Nanobody design against an archaeal CopG family protein

The target is an archaeal ribbon-helix-helix protein of the CopG family, or possibly one domain of it.

Target sequence: MSKKSVSLRLKEATLDYLTQKAEAENLSLSDVIRRLLAKAIDIDKEEKAIEMYREGKVSLGRASEIADVSIWEMEELLKERGISLQLSAESLKEGLKNIRETWKKK

Starting nanobody, numbered sequentially along the chain: QVQLVESGGGLVQAGGSLRLSCAASGSIRSNSEMGWYRQAPGKQRELVAAINVYGPPIYADSVKGRFTISRDNAKNTVYLQMNSLKPGDTAVYYCNLNTVFGGRQYSYWGQGTQVTVSS

Folding the sequences together gives this model.
Amino acid sequence: MSKKSVSLRLKEATLDYLTQKAEAENLSLSDVIRRLLAKAIDIDKEEKAIEMYREGKVSLGRASEIADVSIWEMEELLKERGISLQLSAESLKEGLKNIRETWKKK
Amino acid sequence: QVQLVESGGGLVQAGGSLRLSCAASGSIRSNSEMGWYRQAPGKQRELVAAINVYGPPIYADSVKGRFTISRDNAKNTVYLQMNSLKPGDTAVYYCNLNTVFGGRQYSYWGQGTQVTVSS
């Protein structure tokens, strides 16, 4: 049970929105806020990973760890943003070649 | 694409127990939110319970203390242990998976499993 309590101030319009959402979904205000934060954290992880990769600060593998996605999913995120992979196509082609050679030895 | 298959529904007497299972297949992120919704005849679908990696499980007030949601990430399976069942728990129970990818939200639903609680 490692949860901690946090207090913050919100504008009335923001609280009205959250309260209406909690009522509509038959959830506590706290539960609604936590569900929204979970989604926002996932988005933030993706954006951070994409930006660090674009800036050359992290490898593809490290970017996928930051975004908490598979390598394949990280490639798709980068493709959507028009970002070229910094790891060489030779590394990917060599990986595929090794898989094909394994199949031939059967 | 994600596919959800529920099981464990059925007929049970009031006070009894059932355990629902939902196996997810396809491209599933470990941080996805999984949960259970239910819909009784003539009523709107309502959240029963949800679980994600960021906080404690979420329960509808009507089921707190009686239902427990859990998740086996290795099997991509979510469970709903339903104890002290009441006739008012009679509904079709739907497994749900919500995920974020590429800044967008995706929601997937199972076909549902019938739970009927007799008095």

All structures and binding outcomes here come from computation, not experiment.

Round 1 swaps Met34→Arg in the binder's CDR1, and the modelled interface is essentially unchanged. Neither side chain makes steady contact with the target, so the new charge has no partner there. The swap is dropped.

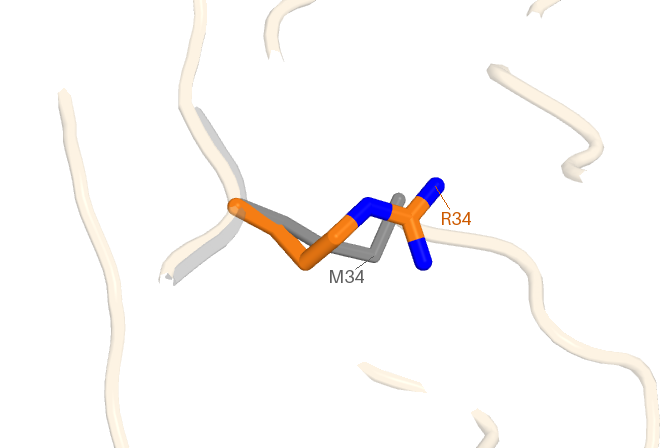
Met34→Arg, with no target residue near enough to draw; close-ups show old side chains in gray, new ones in orange and target residues in blue. Here and below, any dashes link polar atoms that lie close in one sampled model; the text goes by what most predictions agree on, which may be fewer bonds.

Round 2 tries Val100→His in CDR3. The modelled interface deteriorates sharply. Valine rests against the target's Lys39, Asp42 and Ile43, whereas the histidine variant has no reliable pose. A larger, polar ring probably fits this spot poorly.

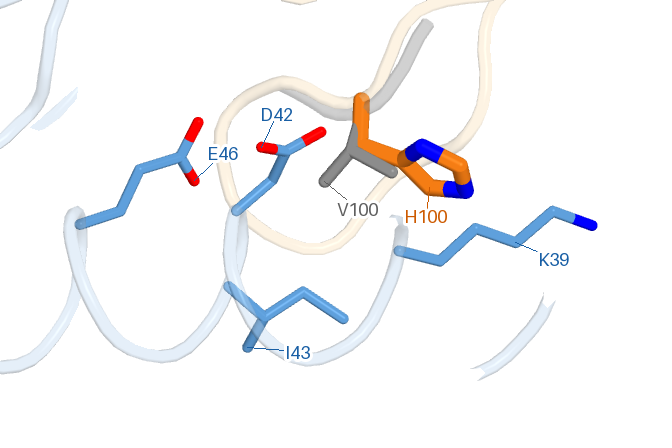
Val100→His beside target Lys39, Asp42, Ile43 and Glu46.

With Gly55→Phe in CDR2 and Asn98→Leu in CDR3, round 3 leaves the modelled interface about level. Phenylalanine adds packing against the target's Arg34, Arg35 and Ala38, while leucine, like asparagine, only grazes Arg35. The extra contact brings no net gain, and neither swap is kept.

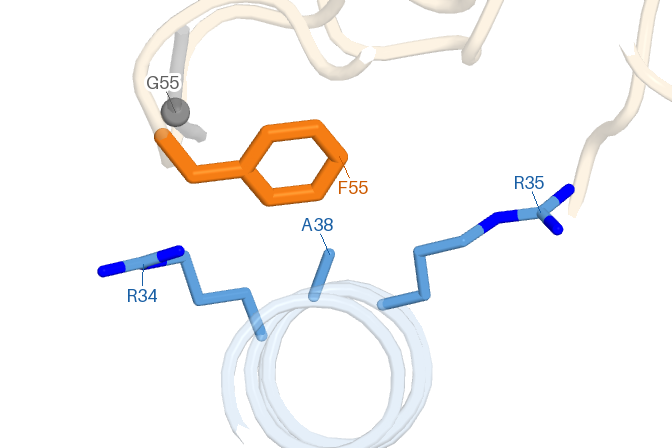
Gly55→Phe beside target Arg34, Arg35 and Ala38.

Round 4 combines Ser30→Asp and Glu33→Gln in CDR1, and the modelled interface deteriorates badly. No dependable pose emerges. Glutamine cannot keep Glu33's salt bridge to target Arg35, and aspartate puts a negative charge where serine brushes target Asp68. Either could be responsible.

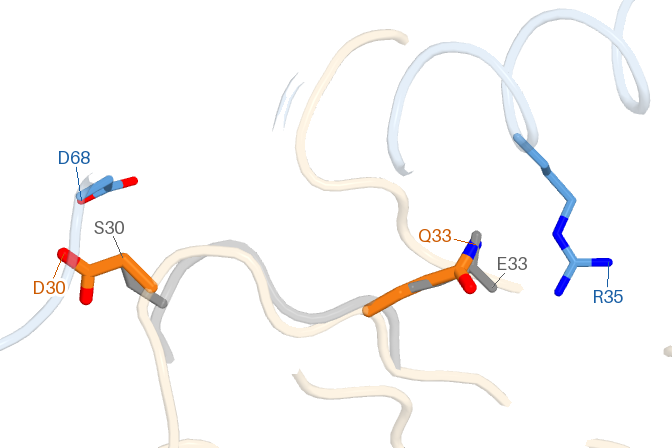
Glu33→Gln and Ser30→Asp, overlaid on the earlier pose, with target Arg35 and Asp68.

In round 5, Asn31→Arg, Tyr54→Phe and Phe101→Ile, one in each CDR, make the modelled interface deteriorate. Arginine trades a hydrogen bond to target Asp42 for a salt bridge to Asp68, but sits near the like-charged Lys45. Without its hydroxyl, binder position 54 loses hydrogen bonds to target Asp42 and Lys45. Isoleucine hardly reaches the target's Glu73, Glu76 and Leu77 patch that Phe101 covers.

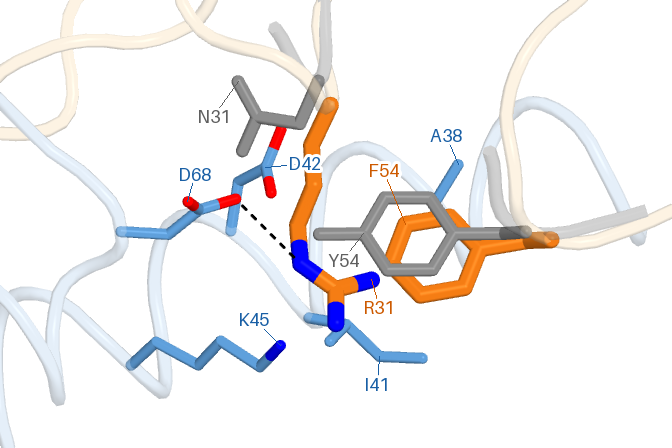
Tyr54→Phe and Asn31→Arg with target Ala38, Ile41, Asp42, Lys45 and Asp68.

Round 6 brings Asn52→Asp in CDR2, plus Phe101→Tyr and Gly102→Glu in CDR3. The modelled interface deteriorates steeply, leaving no trustworthy pose. Gly102's backbone bonds to target Glu46 in an acidic region, so repulsion of the new glutamate is plausible, though the three swaps cannot be separated.

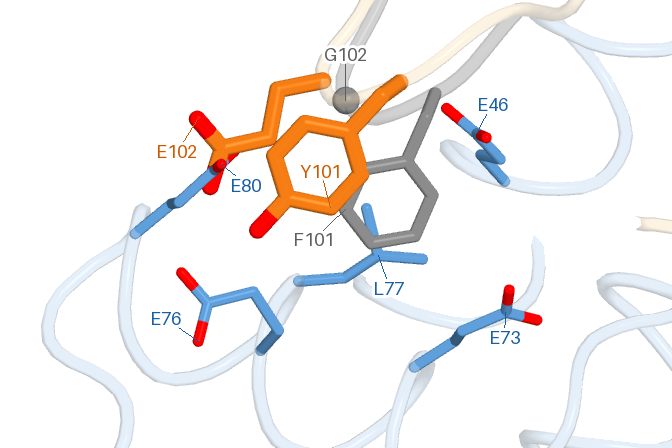
Phe101→Tyr and Gly102→Glu, overlaid on the earlier pose, with target Glu46, Glu73, Glu76, Leu77 and Glu80.

Round 7 pairs Asn31→Pro with Phe101→Trp, and the modelled interface deteriorates. Tryptophan keeps phenylalanine's packing and adds a hydrogen bond to target Glu80. However, proline gives up the bond to target Asp42, and binder Arg29 loses its bond to the backbone of target Ala67. Proline may distort CDR1, so tryptophan is not necessarily at fault.

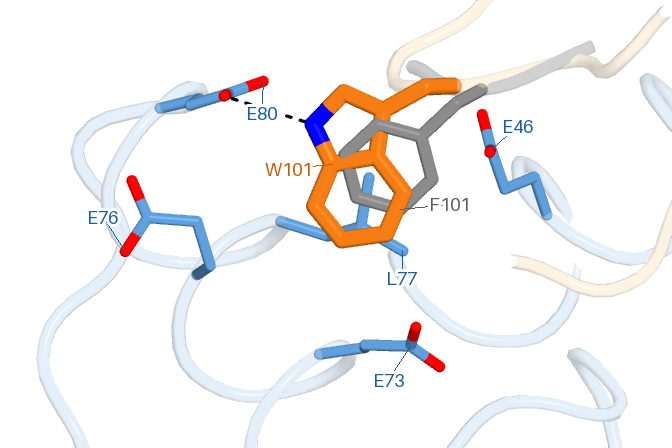
Phe101→Trp with target Glu46, Glu73, Glu76, Leu77 and Glu80.

Ser27→Gly in CDR1, the swap in round 8, makes no real difference to the modelled interface. Both residues merely skim target Glu73, suggesting that the hydroxyl contributes little. The starting nanobody remains the best design so far.

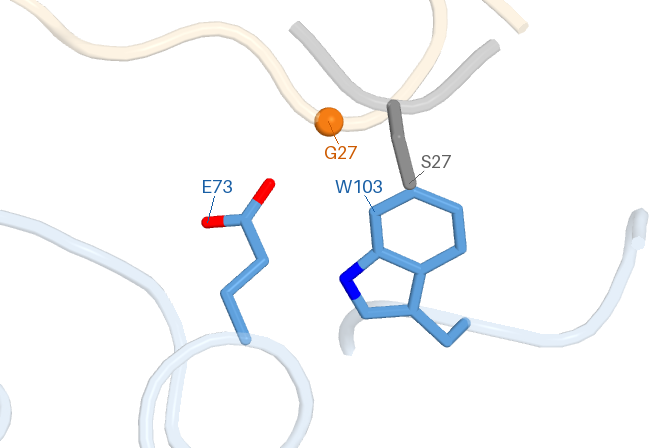
Ser27→Gly near target Glu73 and Trp103.

Round 9 makes Tyr54→Asp and Ile58→Val in CDR2, with Gly103→Ser in CDR3. Here the modelled interface deteriorates. Valine preserves packing on the target's Asp31 and Arg35, and serine adds a hydrogen bond to its Arg81. Aspartate, though, loses all of tyrosine's contacts with target Ala38, Ile41, Asp42 and Lys45, which is the likeliest cost. Binder Tyr37 also lets go of Arg35.

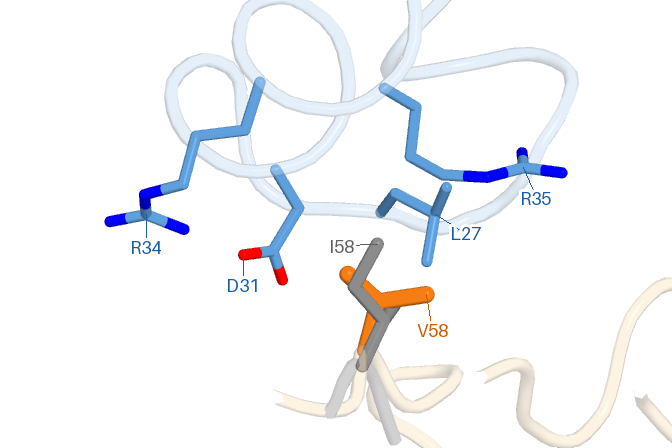
Ile58→Val with target Leu27, Asp31, Arg34 and Arg35.

Under round 10's Ser27→His and Ile58→Lys, the modelled interface deteriorates severely. The variant finds no convincing pose. Isoleucine lies against the target's Asp31 and Arg35, where lysine may be repelled by the arginine, but the added bulk of histidine could also matter.

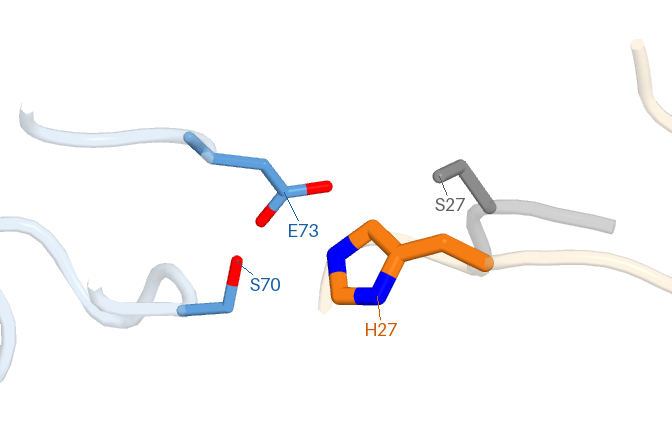
Ser27→His, overlaid on the earlier pose, near target Ser70 and Glu73.

Round 11 swaps Asn31→Gly in CDR1 and Gly102→Ser in CDR3, and the modelled interface improves. Serine keeps the backbone bond to target Glu46 and adds a hydrogen bond to Glu80, as a small neutral donor can among acids. Glycine gives up the bond to target Asp42, but binder Arg29 now engages that residue, perhaps using the freed space. Both swaps enter the best design so far.

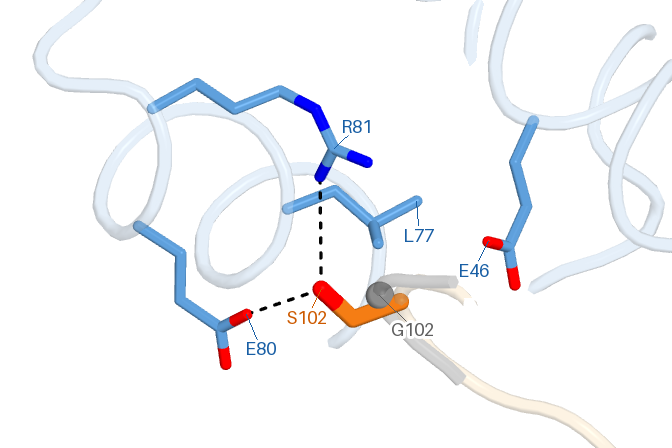
Gly102→Ser with target Glu46, Leu77, Glu80 and Arg81.

Round 12 tries Pro56→Gln in CDR2 and Gln105→Tyr in CDR3. The modelled interface deteriorates markedly. Proline's packing on target Arg34 disappears, and tyrosine touches target Lys39 without glutamine's hydrogen bond. Binder Tyr54 also comes away from target Ala38 and Ile41, hinting that proline helps shape CDR2.

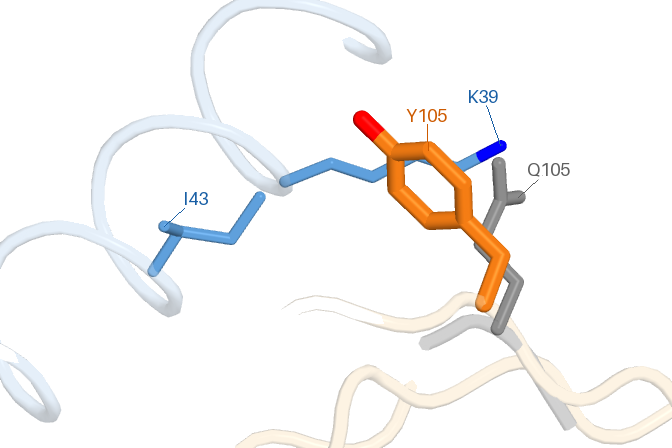
Gln105→Tyr with target Lys39 and Ile43.

Gly55→Phe, Ile58→Thr and Gln105→Gly make up round 13, in which the modelled interface improves. In CDR2, phenylalanine lies against the target's Arg34 and Leu37, while threonine touches Arg34 and hydrogen-bonds to Asp31, suiting this charged surface. Glycine abandons target Lys39, so that contact appears dispensable. All three are carried forward, with the credit unresolved.

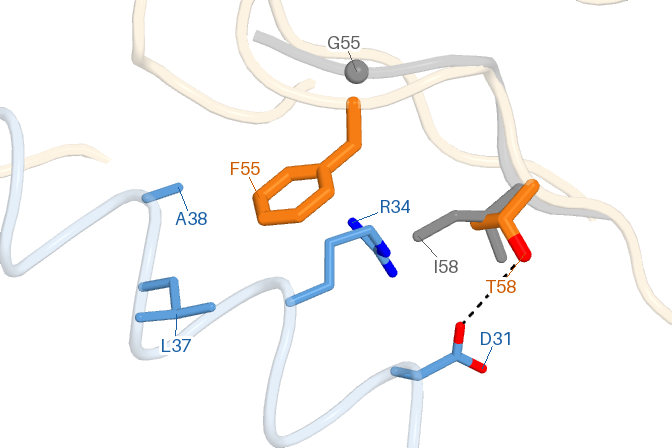
Ile58→Thr and Gly55→Phe, with the old binder overlaid on the new pose, beside target Asp31, Arg34, Leu37 and Ala38.

Round 14 makes the single swap Ser107→Asp in CDR3. The modelled interface improves again. Serine has no stable target contact, whereas aspartate forms a salt bridge with target Arg35. That charge pairing probably explains the gain, and the variant becomes the best design so far.

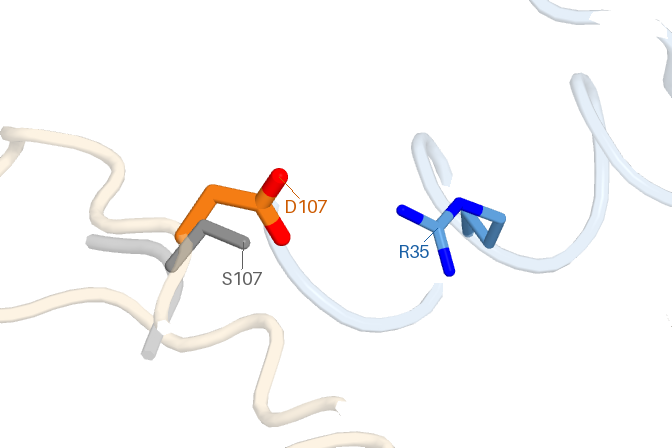
Ser107→Asp with target Arg35.

After Thr99→Val in CDR3, in round 15, the modelled interface deteriorates. Threonine only brushes target Lys39, and valine makes no steady contact. Yet the binder's Asn98 and Asp107 both lose hold of target Arg35, so threonine's hydroxyl may support the loop's shape.

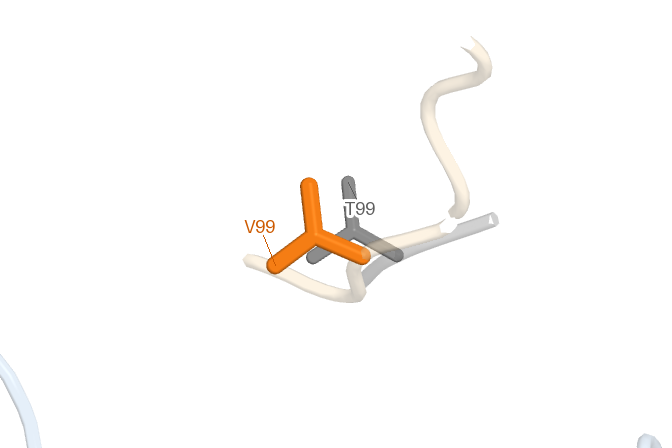
Thr99→Val, with no target residue near enough to draw.

Round 16 swaps Val100→Asp and Phe101→His, and the modelled interface deteriorates heavily. Aspartate stays against target Lys39 but loses Ile43, and histidine leaves the target's Glu73, Glu76 and Leu77 patch. Two CDR1 hydrogen bonds also vanish. Despite some new contacts elsewhere, polar residues seem poor substitutes for this hydrophobic pair.

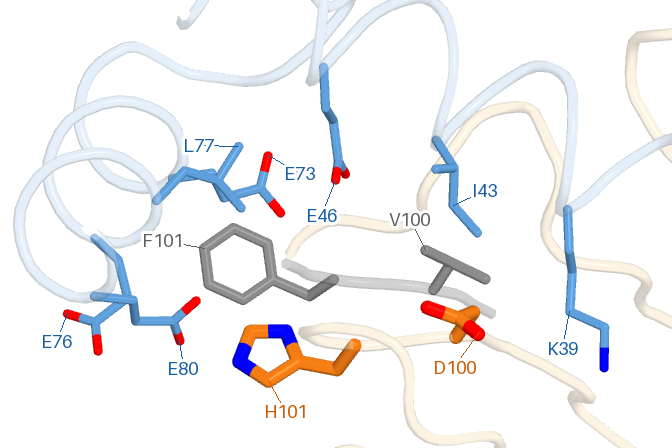
Val100→Asp and Phe101→His with target Lys39, Ile43, Glu73, Glu76 and Leu77.

Phe55→Gln in CDR2, tested alone in round 17, makes the modelled interface deteriorate. Glutamine bonds to the backbone of target Arg34 but loses Leu37, and binder Asp107's salt bridge breaks. In this setting, the ring's nonpolar packing appears worth more than a hydrogen bond.

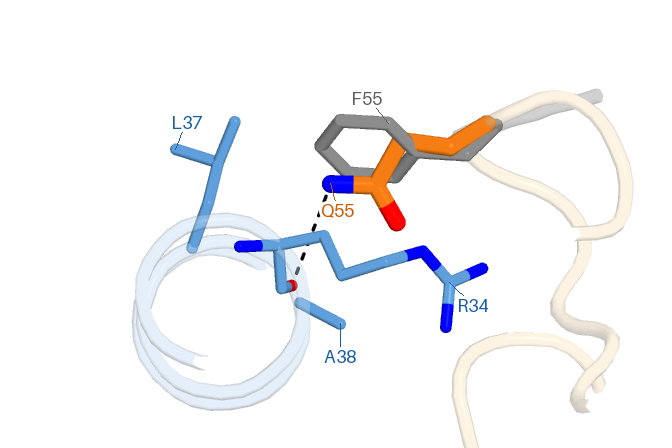
Phe55→Gln with target Arg34, Leu37 and Ala38.

Round 18 changes CDR2 with Asn52→Arg, Val53→Arg and Thr58→Ile. The modelled interface deteriorates drastically. Binder Arg52 forms a salt bridge with target Asp31, and Arg53 with target Asp42 and Asp68, but they approach the target's positive Arg34 and Lys45, respectively. Binder Glu33 and position 58 both lose their bonds to Arg34. Repulsion and lost bonds probably outweigh the new pairs.

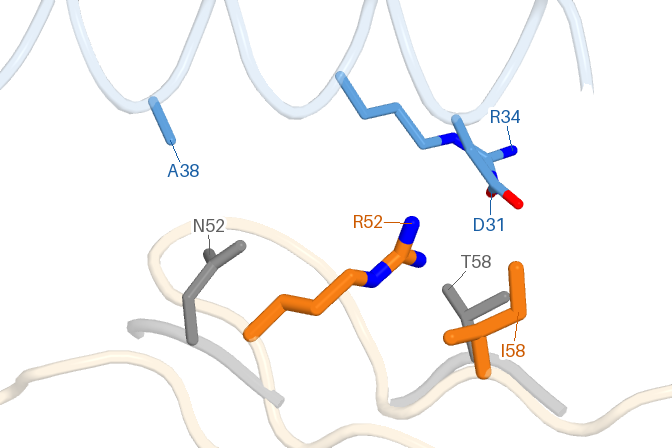
Thr58→Ile and Asn52→Arg with target Asp31, Arg34 and Ala38.

The best design overall comes from round 14 and carries Asn31→Gly, Gly55→Phe, Ile58→Thr, Gly102→Ser, Gln105→Gly and Ser107→Asp. Its modelled interface is confidently predicted and greatly improved over the start.

Final sequence: QVQLVESGGGLVQAGGSLRLSCAASGSIRSGSEMGWYRQAPGKQRELVAAINVYFPPTYADSVKGRFTISRDNAKNTVYLQMNSLKPGDTAVYYCNLNTVFSGRGYDYWGQGTQVTVSS

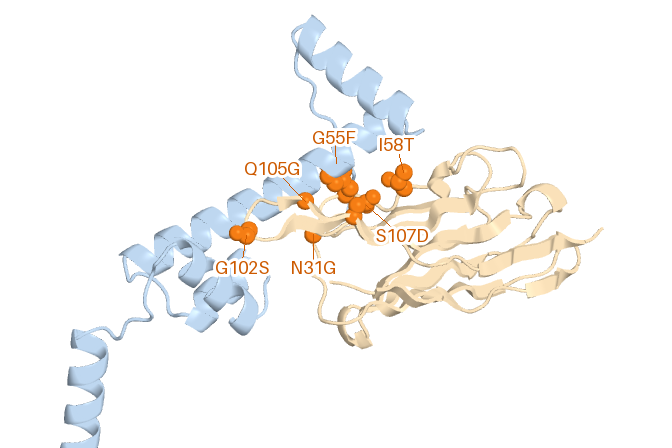
The final complex, with the target pale blue, the binder pale orange and side chains that differ from the start as orange spheres.

For this target, the predictions favor charges matched to their surroundings. The target's Arg34 and Arg35 take acids at binder positions 33 and 107, with a hydroxyl at 58, while its Asp42 and Glu46 pair with binder Arg29. Between the charges, the favored binder packs Tyr54 on target Ala38 and Ile41, Phe55 on Leu37, Val100 on Ile43 and Phe101 on Leu77. Tyr54 also hydrogen-bonds to target Asp42 and Lys45. Small residues suit binder positions 31 and 102, and Thr99 and probably Pro56 are worth keeping for loop shape.

The predictions disfavor polar replacements for those packing residues, although several were tested only in combination. With the same caveat, they argue against acids facing the target's acidic patches and added positive charges near its Arg34, Arg35 or Lys45.